Q: The target is an SHSP domain-containing protein from the TACK group, with this sequence: MVDQIKLSMDIPGVEKKNLELKVSEKTVIVRASAVIGKRNVHYYRRIDLPVEIDPDSVKARLTAGVLEITARIKPRGFREVTVE

The starting nanobody, numbered sequentially along its chain, is: QVQLVESGGGSVQAGGSLRLSCAASGYTSGIAAMGWFRQAPGKEREGVAALRVRSGSTYYADSVKGRFTVSLDNAKNTVYLQMNSLKPEDTALYYCAADRVWFDGYFGLGQWEYWGQGTQVTVSA

Co-folded model of the target and the binder:
């Protein structure tokens, strides 16, 4: 059973200090910059998620120019309630 | 900017085969995913098959597994969909799509960034 979503995006040349990542239940916004050679390169992407997530569960890792993001999917369903 | 051009659609009898092609051009170096979607009249667009460019891994909707095969010619930036054992319910407008983002396990659910114009596939009973 999959309870997380994982996605990746290539952003070569970006250092963590130049990466801004904002999340909501339905959206991830990536804004980043880098200098490659003599050029300033800007990355922007709004990512509309296929499922709703828990924003507090989001983890992000930037390794060798690849941004990997994981988040827990919000649970959906009925809960049994104890009557007191 | 990426442009996608589909070809290969047409009409066939049930049980027949078609091969769709989608040539990508423009600034393609950041494309992580390529794939195929379809939309029948009055229905929502659905994912059919997808390929992760980095690994070559392929993914399929359950309704087409074993019948359809997606593949990529890296040298030509062209993705193909081989459709075998076609059924009337495969009738739809088929779209090529590409995205800079790869979603593990959810290939057909997100909003993809680049889309072709679509090519019609019609399967007669």
């Amino acid at each position: 059973m999959v309870d997380q979503i994982k996605l990746s995006m290539d952003i070569p040349g970006v250092e963590k200090k130049n990466l801004e990542l904002k999340v909501s239940e339905k959206t991830v916004i990536v804004r980043a910059s880098a200098v490659i050679g003599k050029r300033n390169v800007h990355y922007y992407r709004r990512i509309d998620l296929p499922v709703e997530i828990d924003p507090d569960s989001v983890k992000a890792r930037l390794t060798a120019g690849v941004l990997e993001i994981t988040a827990r999917i919000k649970p959906r369903g009925f809960r049994e309630v104890t009557v007191e | 900017q990426v442009q996608l051009v589909e070809s290969g659609g047409g009409s066939v009898q049930a049980g027949g085969s078609l091969r769709l092609s989608c040539a990508a051009s423009g600034y393609t170096s950041g494309i992580a995913a390529m794939g195929w979607f379809r939309q029948a009249p009055g229905k929502e667009r659905e994912g059919v098959a997808a390929l992760r460019v980095r690994s070559g891994s392929t993914y399929y909707a359950d309704s087409v597994k074993g019948r359809f095969t997606v593949s990529l010619d890296n040298a030509k930036n062209t993705v193909y969909l081989q459709m075998n054992s076609l059924k009337p319910e495969d009738t739809a407008l088929y779209y090529c799509a590409a995205d800079r983002v790869w979603f593990d396990g959810y290939f057909g659910l997100g909003q993809w960034e680049y889309w072709g114009q679509g090519t019609q596939v019609t399967v007669s009973a």

A: All structures and effects on binding described here are computer predictions, not experimental measurements.

Q: What does Ala32Ser, in the nanobody's CDR1, do?

A: The modelled interaction is essentially unchanged. Alanine has no steady contact, and serine only grazes target Met9 and Asp10, while the binder's Val101 loses its packing on Met9. The starting design remains the current lead.

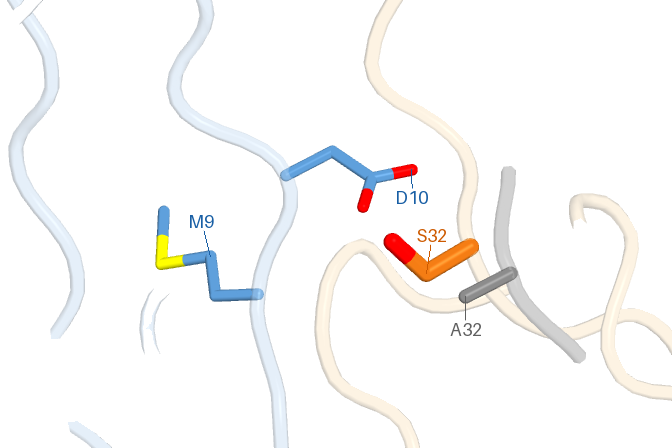
Ala32Ser near target Met9 and Asp10, with the old side chain gray, the new one orange and target residues blue. Throughout, dashed lines are the polar contacts of just the one model drawn; only those that persist from model to model count as bonds in the text.

Q: How about Asp99Glu, in CDR3?

A: It is expected to hurt. Asp99 forms a salt bridge with target Arg45, and the mutant has no reliable pose. Glutamate keeps the charge but is one carbon longer, so it may fit poorly here.

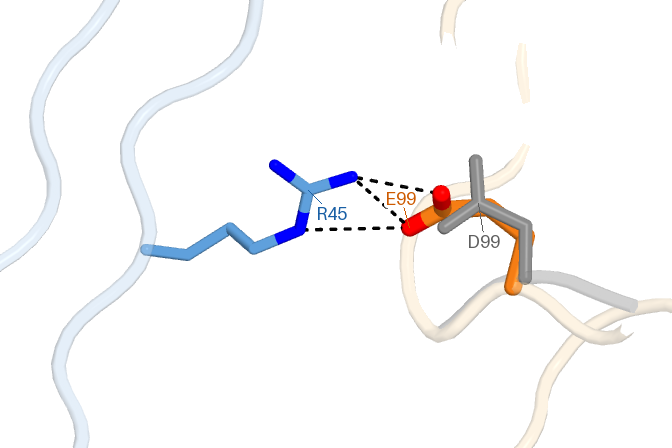
Asp99Glu beside target Arg45.

Q: And Asp104Lys + Tyr106Ala + Gly110Trp, all in CDR3?

A: The modelled interaction gets much weaker. In the current lead, Asp104 packs against target Lys6 and shares a backbone hydrogen bond with it, Tyr106 rests on target Val2 and Ile73, and Gly110 has no steady contact. The mutant cannot be placed confidently. Charge repulsion, a lost ring or added bulk could each contribute.

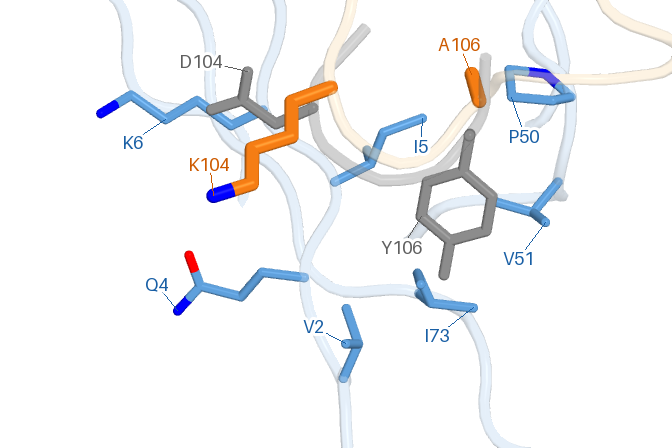
Tyr106Ala and Asp104Lys laid onto the earlier design's pose, near target Val2, Lys6 and Ile73.

Q: What comes of Arg100Asp + Tyr106Leu?

A: This pair is predicted to hurt. Position 100 trades a hydrogen bond to the target's Tyr44 backbone for a salt bridge with Arg45. Leu106 packs on target Ile5 instead of Val2 and Ile73, and the binder's Phe103 loses Ile5. A new charge pair does not guarantee a net gain.

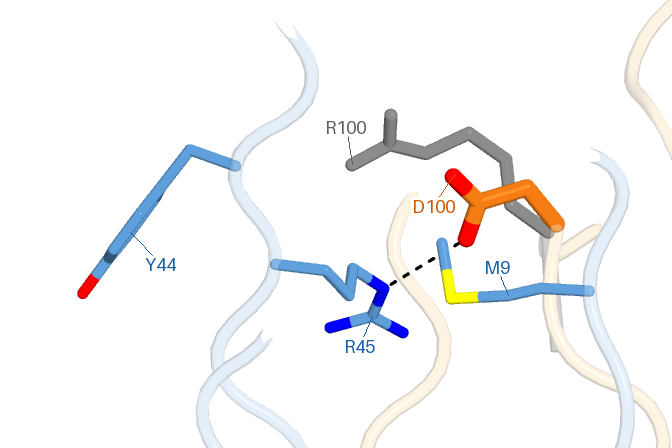
Arg100Asp with target Met9, Tyr44 and Arg45.

Q: What about Asp99Ser + Phe103Val?

A: The modelled interaction weakens. Phe103 covers a hydrophobic patch of target Ile5, Leu7, Ile47 and Pro50, whereas valine reaches only the first two. Target Arg45 loses salt bridges to both Asp99 and the binder's Glu113. Binder Arg100 now packs on Arg45 but drops its hydrogen bond, and Asp104 stops packing on target Lys6. Neither mutation can be blamed alone.

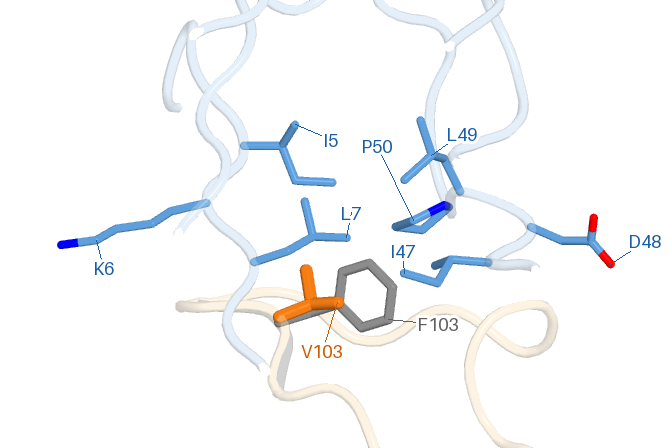
Phe103Val among target Ile5, Leu7, Ile47 and Pro50.

Q: How does Arg100Lys + Phe103Tyr fare?

A: Weaker binding is predicted, although both swaps are conservative. Lys100 loses the hydrogen bond to target Tyr44 and only brushes Ser8, Met9 and Arg45. Tyr103 keeps the patch except for Ile47, and binder Val101 slips off target Met9. These small losses may add up.

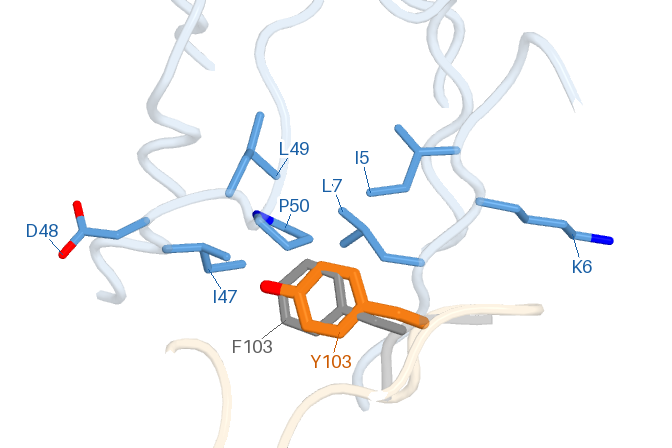
Phe103Tyr among target Ile5, Leu7, Ile47 and Pro50.

Q: What happens with Val101Gly, in CDR3?

A: It is expected to hurt badly. Val101 nestles among target Leu7, Met9, Arg45 and Ile47, and without it no dependable pose emerges. Glycine removes the side chain and loosens the backbone, so valine is probably a hydrophobic anchor.

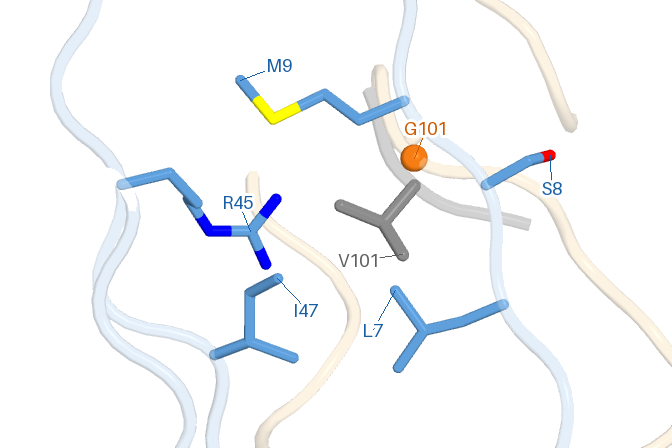
Val101Gly laid onto the earlier design's pose, with target Leu7, Met9, Arg45 and Ile47.

Q: And Arg100Trp + Phe103Ile + Asp104Trp?

A: The modelled interaction gets stronger, and this mutant becomes the current lead. Trp100 packs on target Arg45 in place of the Tyr44 hydrogen bond. Ile103 touches just Ile5 and Leu7 of the patch. Trp104 keeps the backbone bond to target Lys6 and spreads across Lys6, Leu7 and Ser8. Broad rings can cover a strand and the long stems of arginine and lysine, which may explain the gain, though no mutation is isolated.

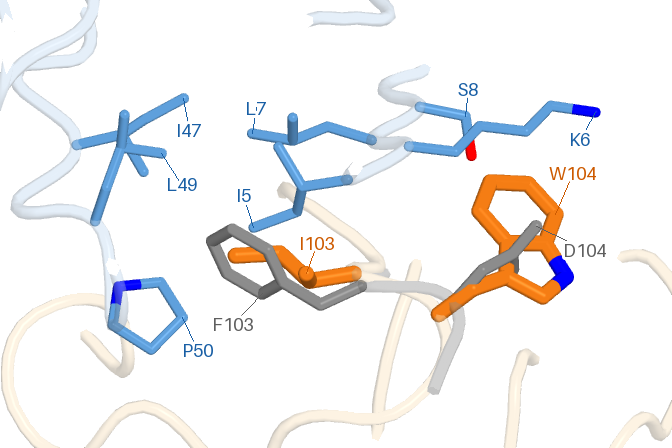
Phe103Ile and Asp104Trp along target Ile5, Lys6, Leu7 and Ser8.

Q: What does Arg52Ile + Tyr106Thr do to that design?

A: Predicted binding falls sharply. Arg52, in CDR2, hydrogen-bonds to target Ser8, and Tyr106 by now lies on target Ile5, Pro50 and Val51. Isoleucine cannot make that bond, and threonine offers far less surface. Either might explain why the mutant's pose is unresolved.

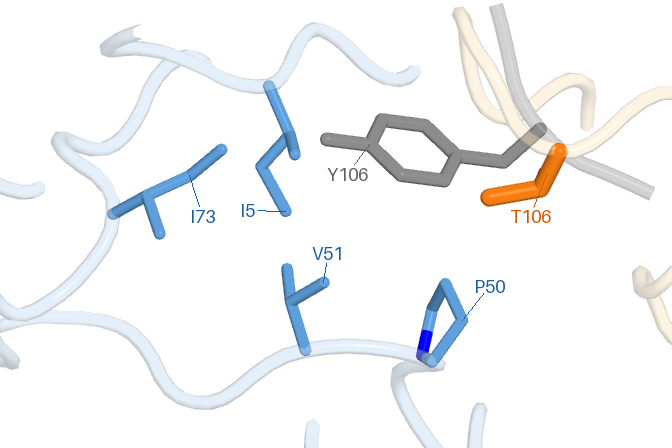
Tyr106Thr near target Ile5, Pro50, Val51 and Ile73.

Q: How about Ala32Phe + Trp100Tyr + Tyr106Leu?

A: The modelled interaction is far weaker, with no trustworthy pose. The mutations add bulk where alanine has no steady contact, shrink the ring on target Arg45, and remove the ring on Ile5, Pro50 and Val51. Their effects cannot be separated.

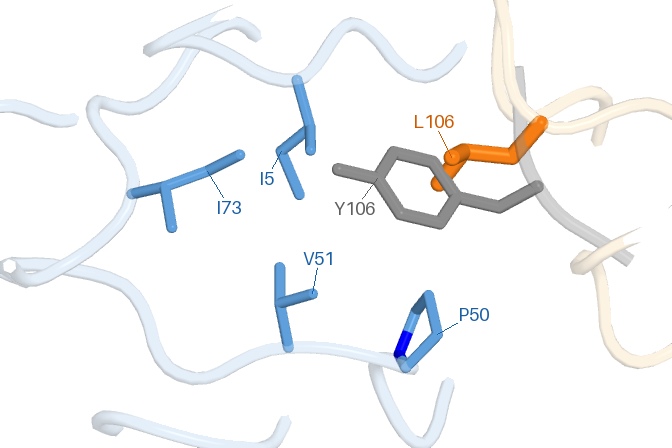
Tyr106Leu near target Ile5, Pro50, Val51 and Ile73.

Q: What of Asp99Glu + Val101Thr + Tyr106Phe?

A: A large loss of binding is expected, and the pose is again uncertain. Asp99 only skims target Arg45 at this stage, and Phe106 keeps a ring for the surface around target Pro50. Threonine resembles valine in shape but would bring a hydroxyl against target Leu7, Met9 and Ile47. That is a plausible cost, although Asp99Glu is also predicted to hurt on its own.

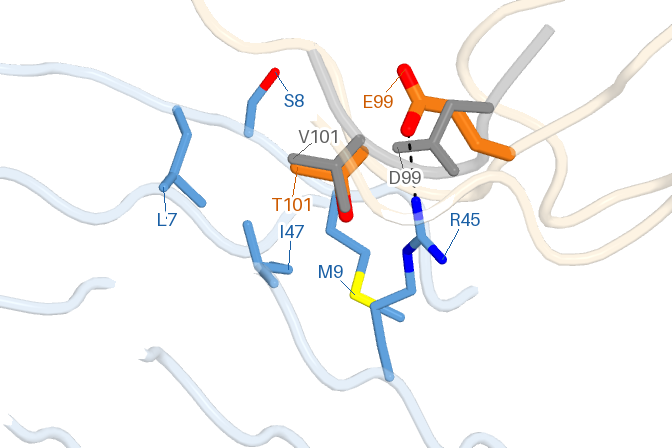
Val101Thr and Asp99Glu with target Leu7, Met9, Arg45 and Ile47.

Q: What does Tyr114Gln, at the end of CDR3, do?

A: It weakens the modelled interaction. Neither residue steadily touches the target, so the contacts offer no explanation.

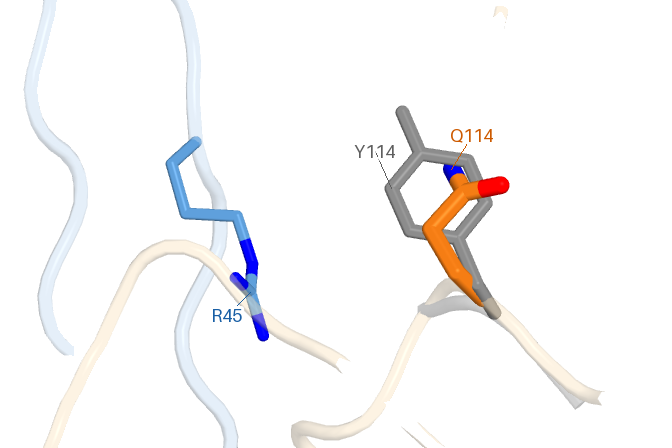
Tyr114Gln with target Arg45.

Q: And Gly105Asn, in the middle of that loop?

A: This is expected to help, and it joins the current lead. Neither glycine nor asparagine holds a target contact. Asparagine might restrain the loop, but that is conjecture.

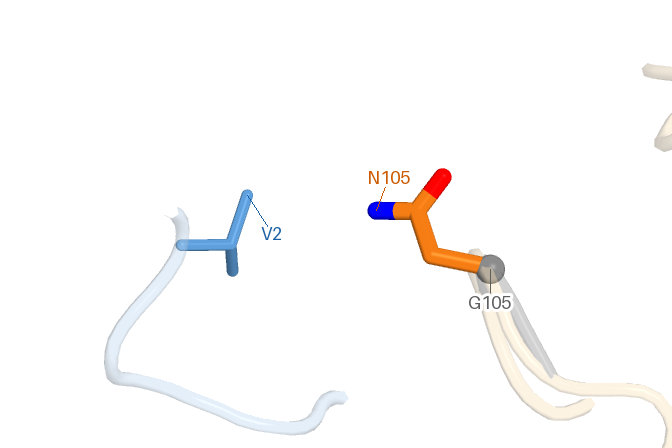
Gly105Asn with target Val2.

Q: How does Arg54Leu, in CDR2, turn out?

A: The modelled interaction becomes much weaker. Arg54 forms a salt bridge with target Asp10 and packs on Val66, while leucine hardly reaches either. Binder Arg52 loses its hydrogen bond to target Ser8, Trp104 swaps packing on Ser8 for a hydrogen bond, and Ile103 leaves target Leu7. The long, charged side chain appears to steady the wider interface.

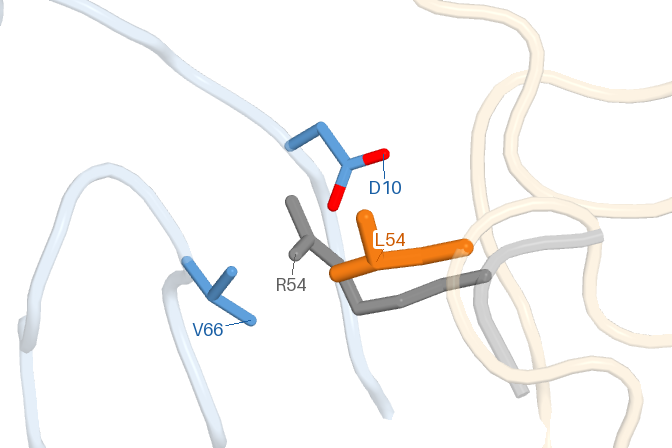
Arg54Leu beside target Asp10 and Val66.

Q: What about Ser55Asp + Asp99Ser?

A: Stronger binding is predicted, making this mutant the current lead. Neither position 55, in CDR2, nor position 99 has a steady target contact before or after, so the gain is unexplained. Unlike in the earlier Asp99Ser mutant, there is no salt bridge left at 99 to lose.

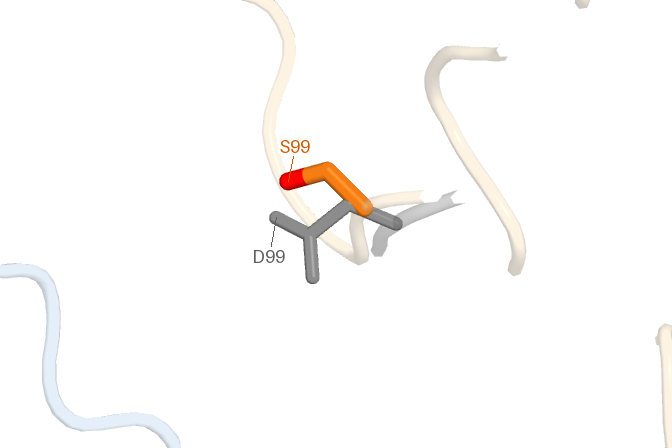
Asp99Ser, with no target residue close enough to be drawn.

Q: And Tyr106Phe alone?

A: Predicted binding stays about level, so tyrosine is kept. Phenylalanine preserves the packing on target Ile5, Pro50 and Val51 and adds Ile73. The hydroxyl seems dispensable, which suggests that the other mutations account for the earlier triple mutant containing Tyr106Phe.

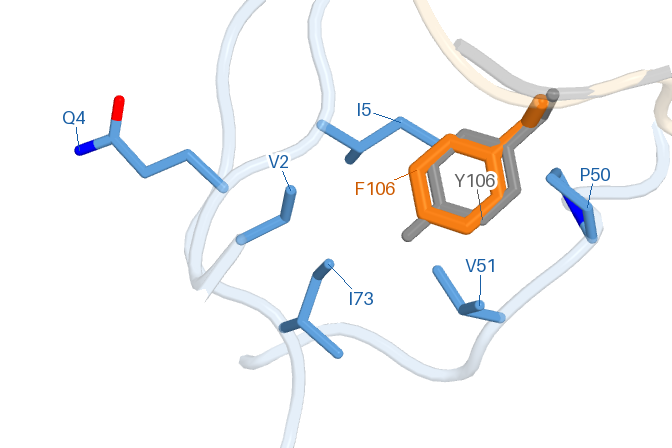
Tyr106Phe near target Ile5, Pro50, Val51 and Ile73.

Q: Which design is best overall?

A: It carries Ser55Asp + Asp99Ser + Arg100Trp + Phe103Ile + Asp104Trp + Gly105Asn. Its interface is confidently predicted, and its modelled interaction is far stronger than the starting design's. Its sequence is: QVQLVESGGGSVQAGGSLRLSCAASGYTSGIAAMGWFRQAPGKEREGVAALRVRDGSTYYADSVKGRFTVSLDNAKNTVYLQMNSLKPEDTALYYCAASWVWIWNYFGLGQWEYWGQGTQVTVSA

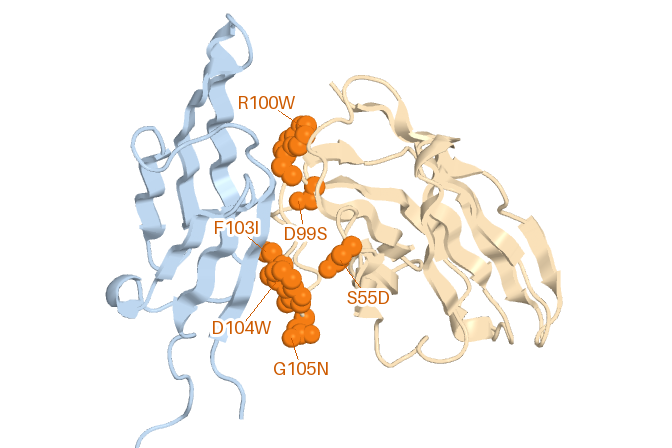
The final complex, with the target pale blue, the binder pale orange and side chains that differ from the start as orange spheres.

Q: What does this target want from a binder?

A: The predictions favor a CDR3 that pairs with the target's strand, through backbone hydrogen bonds from Trp102 to target Ser8 and from Trp104 to target Lys6. Around that pairing they favor nonpolar side chains: Val101 against target Leu7, Met9 and Ile47; Ile103 against Ile5, Leu7 and Pro50; and an aromatic ring at 106 against Ile5, Pro50 and Val51.

Tryptophans at 100 and 104, covering target Arg45 and Lys6 to Ser8, are favored as a set with Ile103. In CDR2, Arg54 supplies the positive charge for target Asp10, and Arg52 the hydrogen bond to Ser8.

The predictions argue against glycine at 101, leucine at 54, glutamate at 99 and glutamine at 114. Evidence against a polar residue at 101, a nonpolar one at 52 or a missing ring at 106 comes only from combined mutations. Positions without steady contacts also deserve attention, since changes there move the modelled interaction in both directions.